A tryptophan on a β-strand, with a glutamate in a loop close by, marked the site studied here on a DUF995 domain-containing protein from Pseudomonadota. The binder was a nanobody, altered one substitution at a time, with each variant compared against the incumbent, the best design up to that step. Every structure and binding outcome here was computed, and none was measured.

Target sequence: MNRLTVSGLVLALAAGQVQAGEVLHGDEVISLLVGNTVEATYHNAGESGRHGFFEYYTEDGKILGWETKLEQAGNYTHYVGSWKLDGDKLCASVYGRPYSCSSFEKIKDGEYRRISDNMKFGNVTLHQGKYHPVN

Starting nanobody: QVQLQESGGGLVQAGGSLRLSCAASGRGVLFLAMGWYRQAPGKERELVATIAINGNTDYADSVRGRFTIARDNAKNTVYLQMNSLNPEDTAVYYCNAKVFDYGSGQHLEYWGQGTQVTVSS

In silico complex, binder last:
Amino acid sequence: MNRLTVSGLVLALAAGQVQAGEVLHGDEVISLLVGNTVEATYHNAGESGRHGFFEYYTEDGKILGWETKLEQAGNYTHYVGSWKLDGDKLCASVYGRPYSCSSFEKIKDGEYRRISDNMKFGNVTLHQGKYHPVN
Amino acid sequence: QVQLQESGGGLVQAGGSLRLSCAASGRGVLFLAMGWYRQAPGKERELVATIAINGNTDYADSVRGRFTIARDNAKNTVYLQMNSLNPEDTAVYYCNAKVFDYGSGQHLEYWGQGTQVTVSS
């Protein structure tokens, strides 16, 4: 069952309005994300397979997240986190971990790099509002 | 510190219109969202409408299609246009702002003192 078919994908991301190679600072990123849900994929070094996630960012500094390993699609793990700004960086903490702070670079449509650790996110899509993979 | 000043409340006949304004002031904050809540006597405060920094809006079902929220970023002012008012809209309307405060590094929420809207039948 496709748990993402309700309403469909809603909005062109600000990624479509951001040029390749452009660096987005924390306040620019959070201005796009607040009240919205980012969908993306990534691959951790040393792990087999890729991760997919949805993260909903609230105006009061919370992150509501859902993630899966893509080889296990439909088996999402829910998590909570928090976000804040520190200088020109967006900081996030999930699973009780220390804040990780970064700016981001757009590589191309739907692909971004977290500058602090060079993590690459693919299939980046911004859904308007709270968007659950199981709705 | 953030201060919110509402204006535009008053008495209006059913079917009429009213426009509320809320001017926000504060240094060293990013206004992430602003909006309006209302509280009628004996009831809990309820969301009416919000507008985020990116322009996204949300409305309570009871006001959708009748009320419109708008934001003037240059003036840090939010407006609520209320059309087709009925007596059930009678309440104290409170401006609300959710901010990130760069100085403290914290997310904070501020409320106005409220403005009375009374809709006569």

Numbering was sequential along each chain, with no antibody scheme applied. In the starting model, the nanobody's CDR1 lay against the target's Glu59 and Trp83. CDR2 met Ser31 on a helix, along with Val34, Asn36 and Gln128. CDR3 covered the target's Glu59–Gly61 and Trp83–Leu85 stretches.

The N56D variant was expected to bind much more weakly than the starting design. Asn56, in CDR2, had hydrogen-bonded to the target's Asn36 and touched Gln128, whereas the aspartate version could not be placed reliably. Aspartate keeps the shape of asparagine, so its charge or its lack of a hydrogen-bond donor was the likely cause.

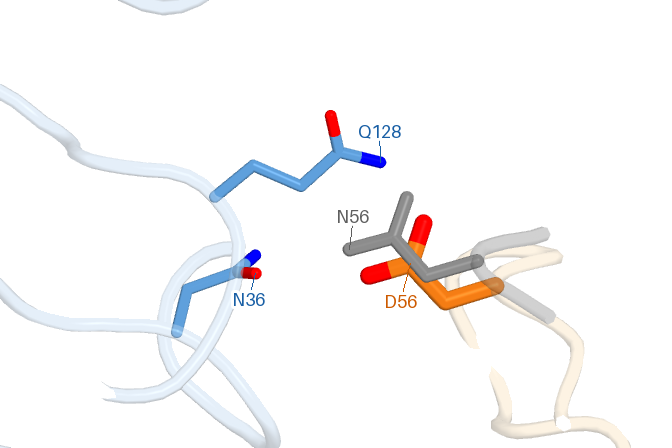
N56D beside the target's Asn36 and Gln128, with the old side chain in gray, the new one in orange and target residues in blue. Throughout, dashed lines are the polar contacts of just the one model drawn; the text counts only contacts that most of the models share.

The binder carrying L32I showed a gain in predicted affinity and became the incumbent. In CDR1, the nanobody's Leu32 had rested against the target's Glu59 and Trp83. Isoleucine kept both and also reached Val34, although the binder's His107 lost touch with the target's Lys84. Branching closer to the backbone may have fitted the nonpolar bulk better to this patch.

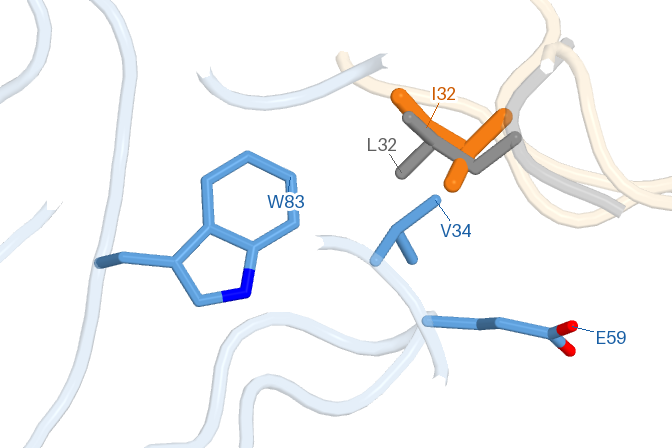
L32I with the target's Val34, Glu59 and Trp83.

Modelled binding was severely impaired by I53A. Ile53, in CDR2, had leaned on Ser31 of the target helix, and with alanine no dependable complex emerged. A lone methyl group probably left too little surface to cover that part of the helix.

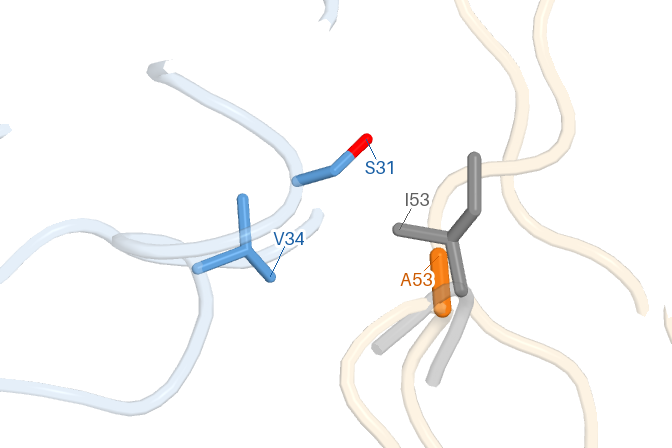
I53A near the target's Ser31 and Val34.

One would have expected the N56E variant to bind far less tightly than the incumbent. The hydrogen bond from the binder's Asn56 to the target's Asn36 gave way to an uncertain placement of the whole nanobody. Glutamate reaches farther than aspartate yet also failed, which pointed to the carboxylate they share.

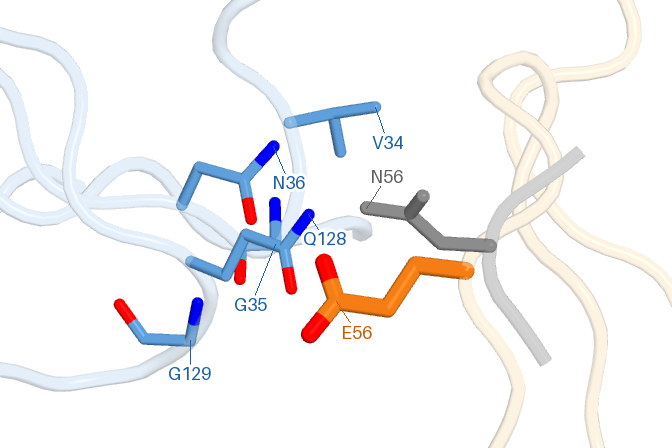
N56E with the target's Val34, Gly35, Asn36, Gln128 and Gly129.

I53T brought a large loss of computed affinity. Threonine retains the β-branch of the binder's Ile53 and could in principle hydrogen-bond to the target's Ser31, but the model found no convincing way to dock it. Taken with alanine, this suggested that the position needed nonpolar bulk, even opposite a polar residue.

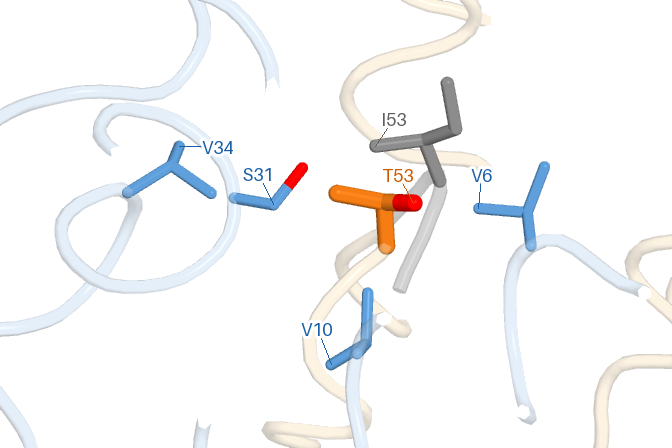
I53T with the target's Val6, Val10, Ser31 and Val34.

With F100I, predicted binding was badly impaired. Phe100, in CDR3, had lain across the target's Lys84 and Leu85, and the isoleucine variant had no well-defined bound position. A flat ring can cover both a leucine and the hydrocarbon stem of a lysine, which a compact branched side chain may not have managed.

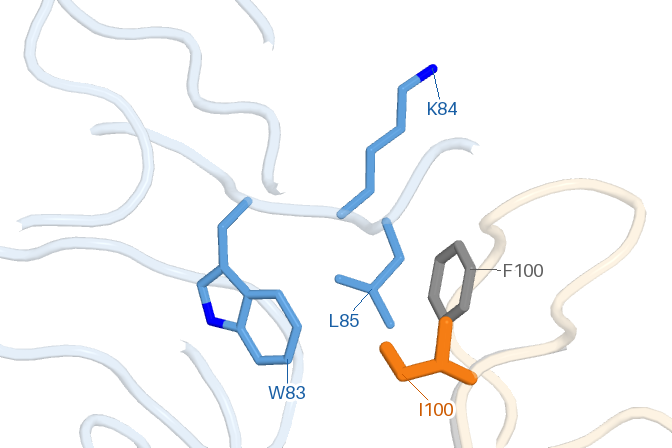
F100I against the target's Trp83, Lys84 and Leu85.

The N54Q variant was expected to hold the target much more weakly. Asn54, in CDR2, had hydrogen-bonded to the backbone of the target's Ser31 and Val34, while glutamine yielded no trustworthy complex. Backbone partners have little freedom to move, so an extra methylene plausibly carried the amide out of register.

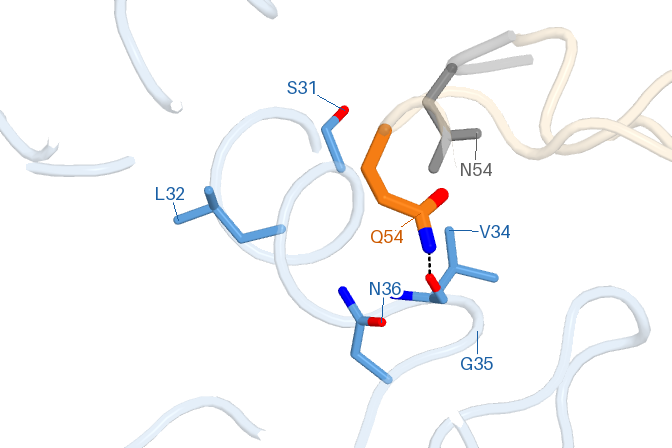
N54Q with the target's Ser31, Leu32, Val34, Gly35 and Asn36.

Relative to the incumbent, F100L showed a steep drop in predicted affinity. With leucine replacing the ring that had covered the target's Lys84 and Leu85, the binding mode was again unresolved. Both aliphatic replacements had failed, so hydrophobicity alone seemed insufficient without the size or flatness of phenylalanine.

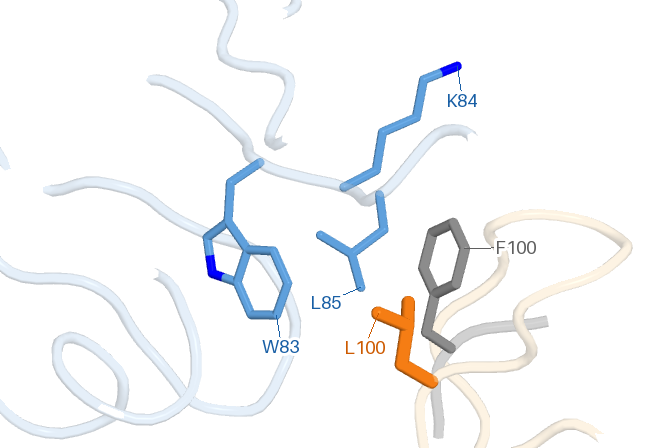
F100L against the target's Trp83, Lys84 and Leu85.

Modelled binding was impaired in the A52Y variant. Ala52, in CDR2, had only grazed the target's Val34 and Glu59. Tyrosine made fuller contact with Glu59 but none with Val34. The ring may have been a poor shape for the gap, setting its bulk beside a charged residue while leaving the nonpolar one uncovered.

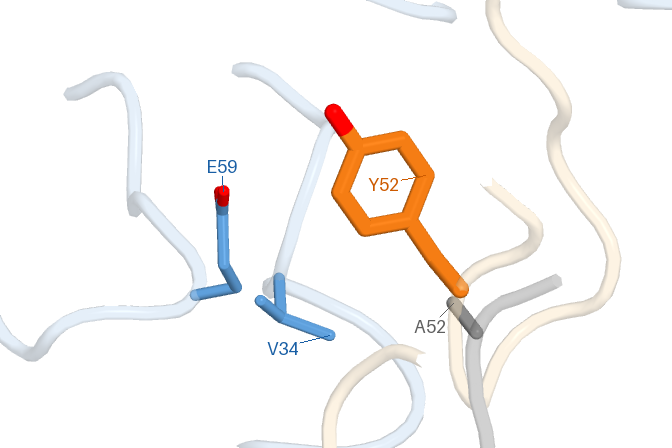
A52Y with the target's Val34 and Glu59.

The N54F variant was predicted to bind far more weakly. A phenyl ring cannot reproduce the hydrogen bonds from the binder's Asn54 to the backbone of the target's Ser31 and Val34, and no credible docking was obtained. Together with glutamine, it implied a need for a short polar side chain.

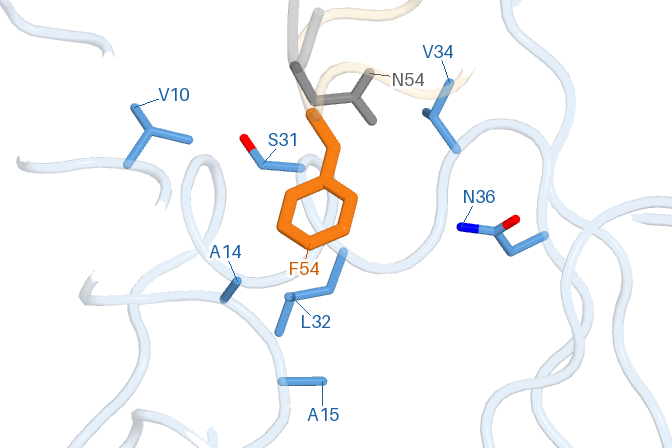
N54F among the target's Ser31, Leu32, Val34 and Asn36.

The binder carrying Y102I suffered a large loss of predicted affinity. Tyr102, in CDR3, had rested on the target's Leu85, and the isoleucine variant could not be positioned with any certainty. Isoleucine would ordinarily suit a leucine partner, so the reach or broad face of the ring probably mattered.

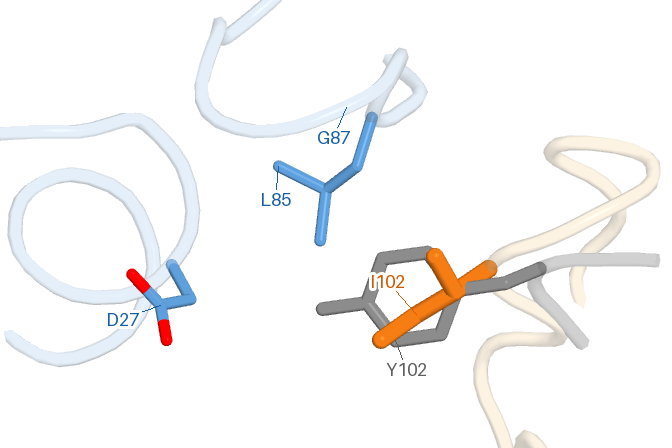
Y102I, laid onto the earlier design's pose, with the target's Asp27, Leu85 and Gly87.

Computed binding was also heavily impaired by Y102R. Arginine formed a salt bridge with Asp27 on the target helix but gave up the tyrosine's contact with Leu85. An ion pair competes with solvation by water, and here it apparently could not repay the loss of an aromatic ring against a nonpolar surface.

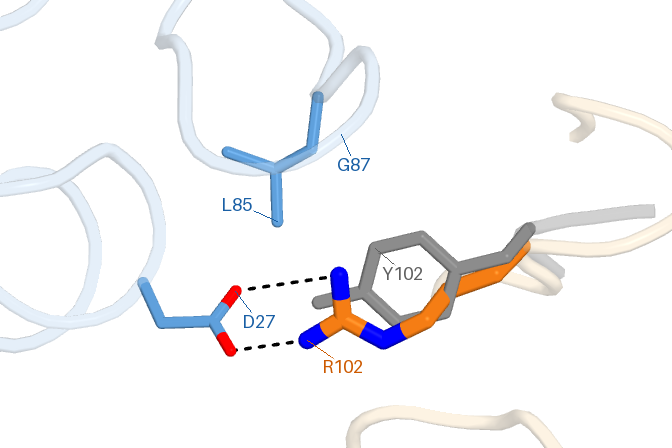
Y102R with the target's Asp27, Leu85 and Gly87.

The A52L variant was expected to bind more tightly, and it became the incumbent. Where the binder's alanine had merely brushed the target's Val34 and Glu59, leucine settled against Val34. It seemed to fill the available space and meet an aliphatic partner, which tyrosine had not done.

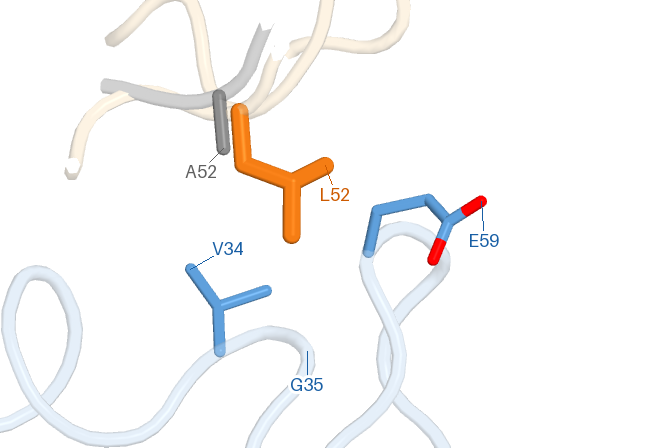
A52L with the target's Val34, Gly35 and Glu59.

Against this new incumbent, L52F showed a loss of predicted affinity. The binder's side chain traded its contact with the target's Val34 for one with Glu59. Tyrosine had also met only Glu59, so the trouble at this position was more likely the aromatic ring than the hydroxyl.

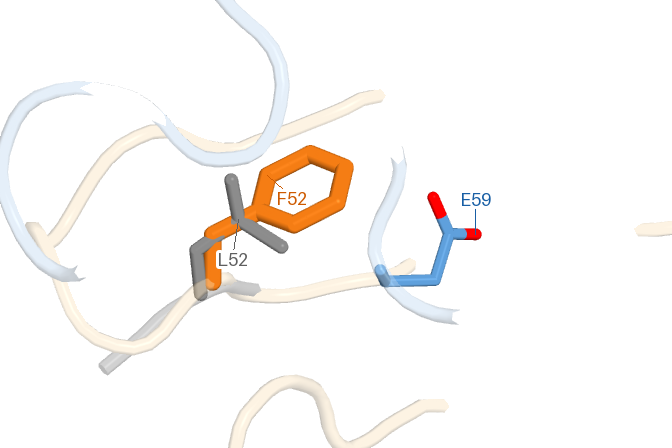
L52F beside the target's Glu59, with the old binder laid onto the new pose.

Modelled binding was improved by H107F, which was carried forward. His107, in CDR3, had lain against the target's Asp60, Gly61 and Trp83, and by this step it also hydrogen-bonded to the Trp83 backbone. Phenylalanine kept the same neighbours without that bond. Glycine leaves room for a ring to lie close, and a less polar ring probably cost less to bury there.

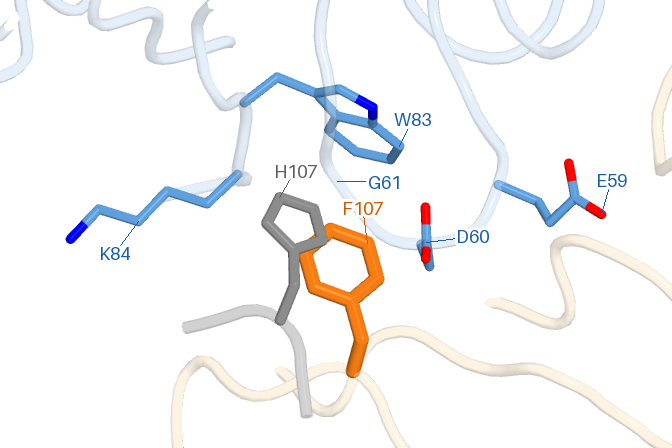
H107F with the target's Glu59, Asp60, Gly61, Trp83 and Lys84.

The N56V variant was expected to bind about as tightly as the incumbent, which stayed in place. Valine lost the hydrogen bond to the target's Asn36 and made only glancing contact with it. That bond therefore looked dispensable, and negative charge became the better explanation for the aspartate and glutamate results, although those had been tried in earlier backgrounds.

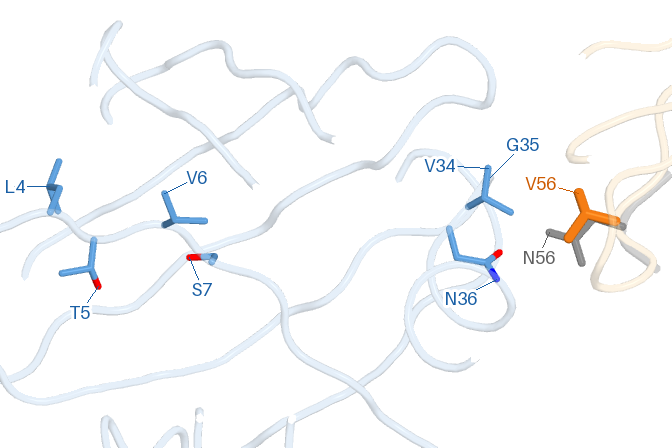
N56V with the target's Val34, Gly35 and Asn36 and its Leu4–Ser7 stretch.

F107Y produced a large loss of computed affinity. The binder's Phe107 had fitted against the target's Asp60, Gly61 and Trp83, yet adding a hydroxyl left the model without a reliable complex. The contacts did not explain so large an effect, though the ring's tip may have had no room for a polar group.

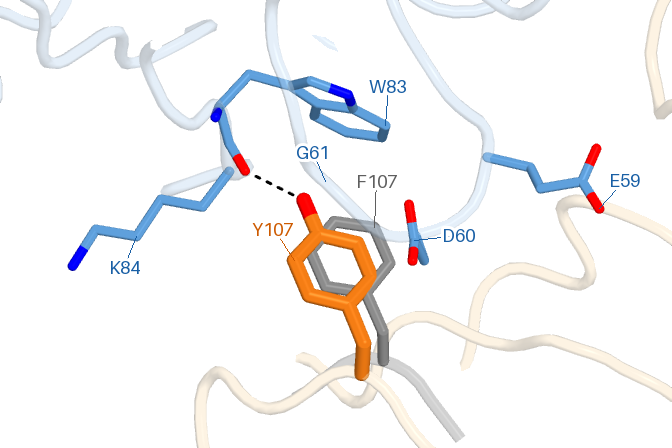
F107Y with the target's Glu59, Asp60, Gly61, Trp83 and Lys84.

Predicted binding was severely impaired by F107D. Aspartate removed the ring that had met the target's Asp60, Gly61 and Trp83, and the nanobody's placement became doubtful. It would also have brought negative charge close to the target's Glu59 and Asp60, so lost packing and repulsion could both have contributed.

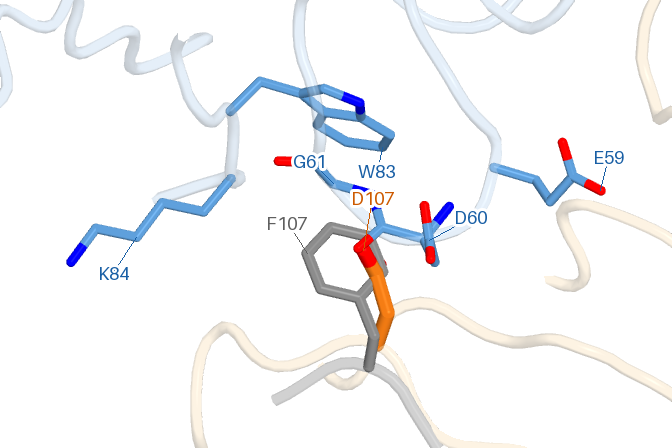
F107D, laid onto the earlier design's pose, with the target's Glu59, Asp60, Gly61, Trp83 and Lys84.

The best design overall was L32I+A52L+H107F, predicted to bind far better than the starting nanobody and modelled with a confident interface. In that model the binder's Leu52 touched Glu59 as well as Val34, and its Lys98 formed a salt bridge with Glu59.

Final nanobody: QVQLQESGGGLVQAGGSLRLSCAASGRGVLFIAMGWYRQAPGKERELVATILINGNTDYADSVRGRFTIARDNAKNTVYLQMNSLNPEDTAVYYCNAKVFDYGSGQFLEYWGQGTQVTVSS

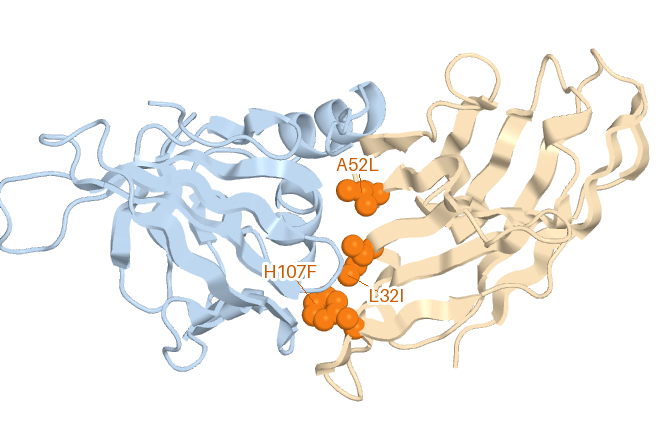
The whole final complex, with the target in pale blue, the binder in pale orange and the side chains that differ from the start as orange spheres.

For this target, the predictions favored branched aliphatic side chains around its Val34 and helix. These were isoleucine at binder position 32, spanning Val34, Glu59 and Trp83, leucine at 52 against Val34, and isoleucine at 53 against Ser31. Position 54 was best served by asparagine, whose short amide reached the backbone of the target's Ser31 and Val34. In CDR3 the predictions favored rings: Phe100 over the target's Lys84 and Leu85, Tyr102 on Leu85, and Phe107 against Asp60, Gly61 and Trp83. The binder's Lys98 complemented the target's Glu59 but was never varied, while position 56 accepted either asparagine or valine.

The predictions disfavored acidic residues at binder positions 56 and 107, aromatic rings at 52, smaller side chains at 53, longer or bulkier ones at 54, non-aromatic replacements at 100 and 102, and an added hydroxyl at 107. Where a substitution traded one for the other, well-fitted nonpolar contact was favored over a hydrogen bond or salt bridge, with the backbone bonds of Asn54 as the apparent exception.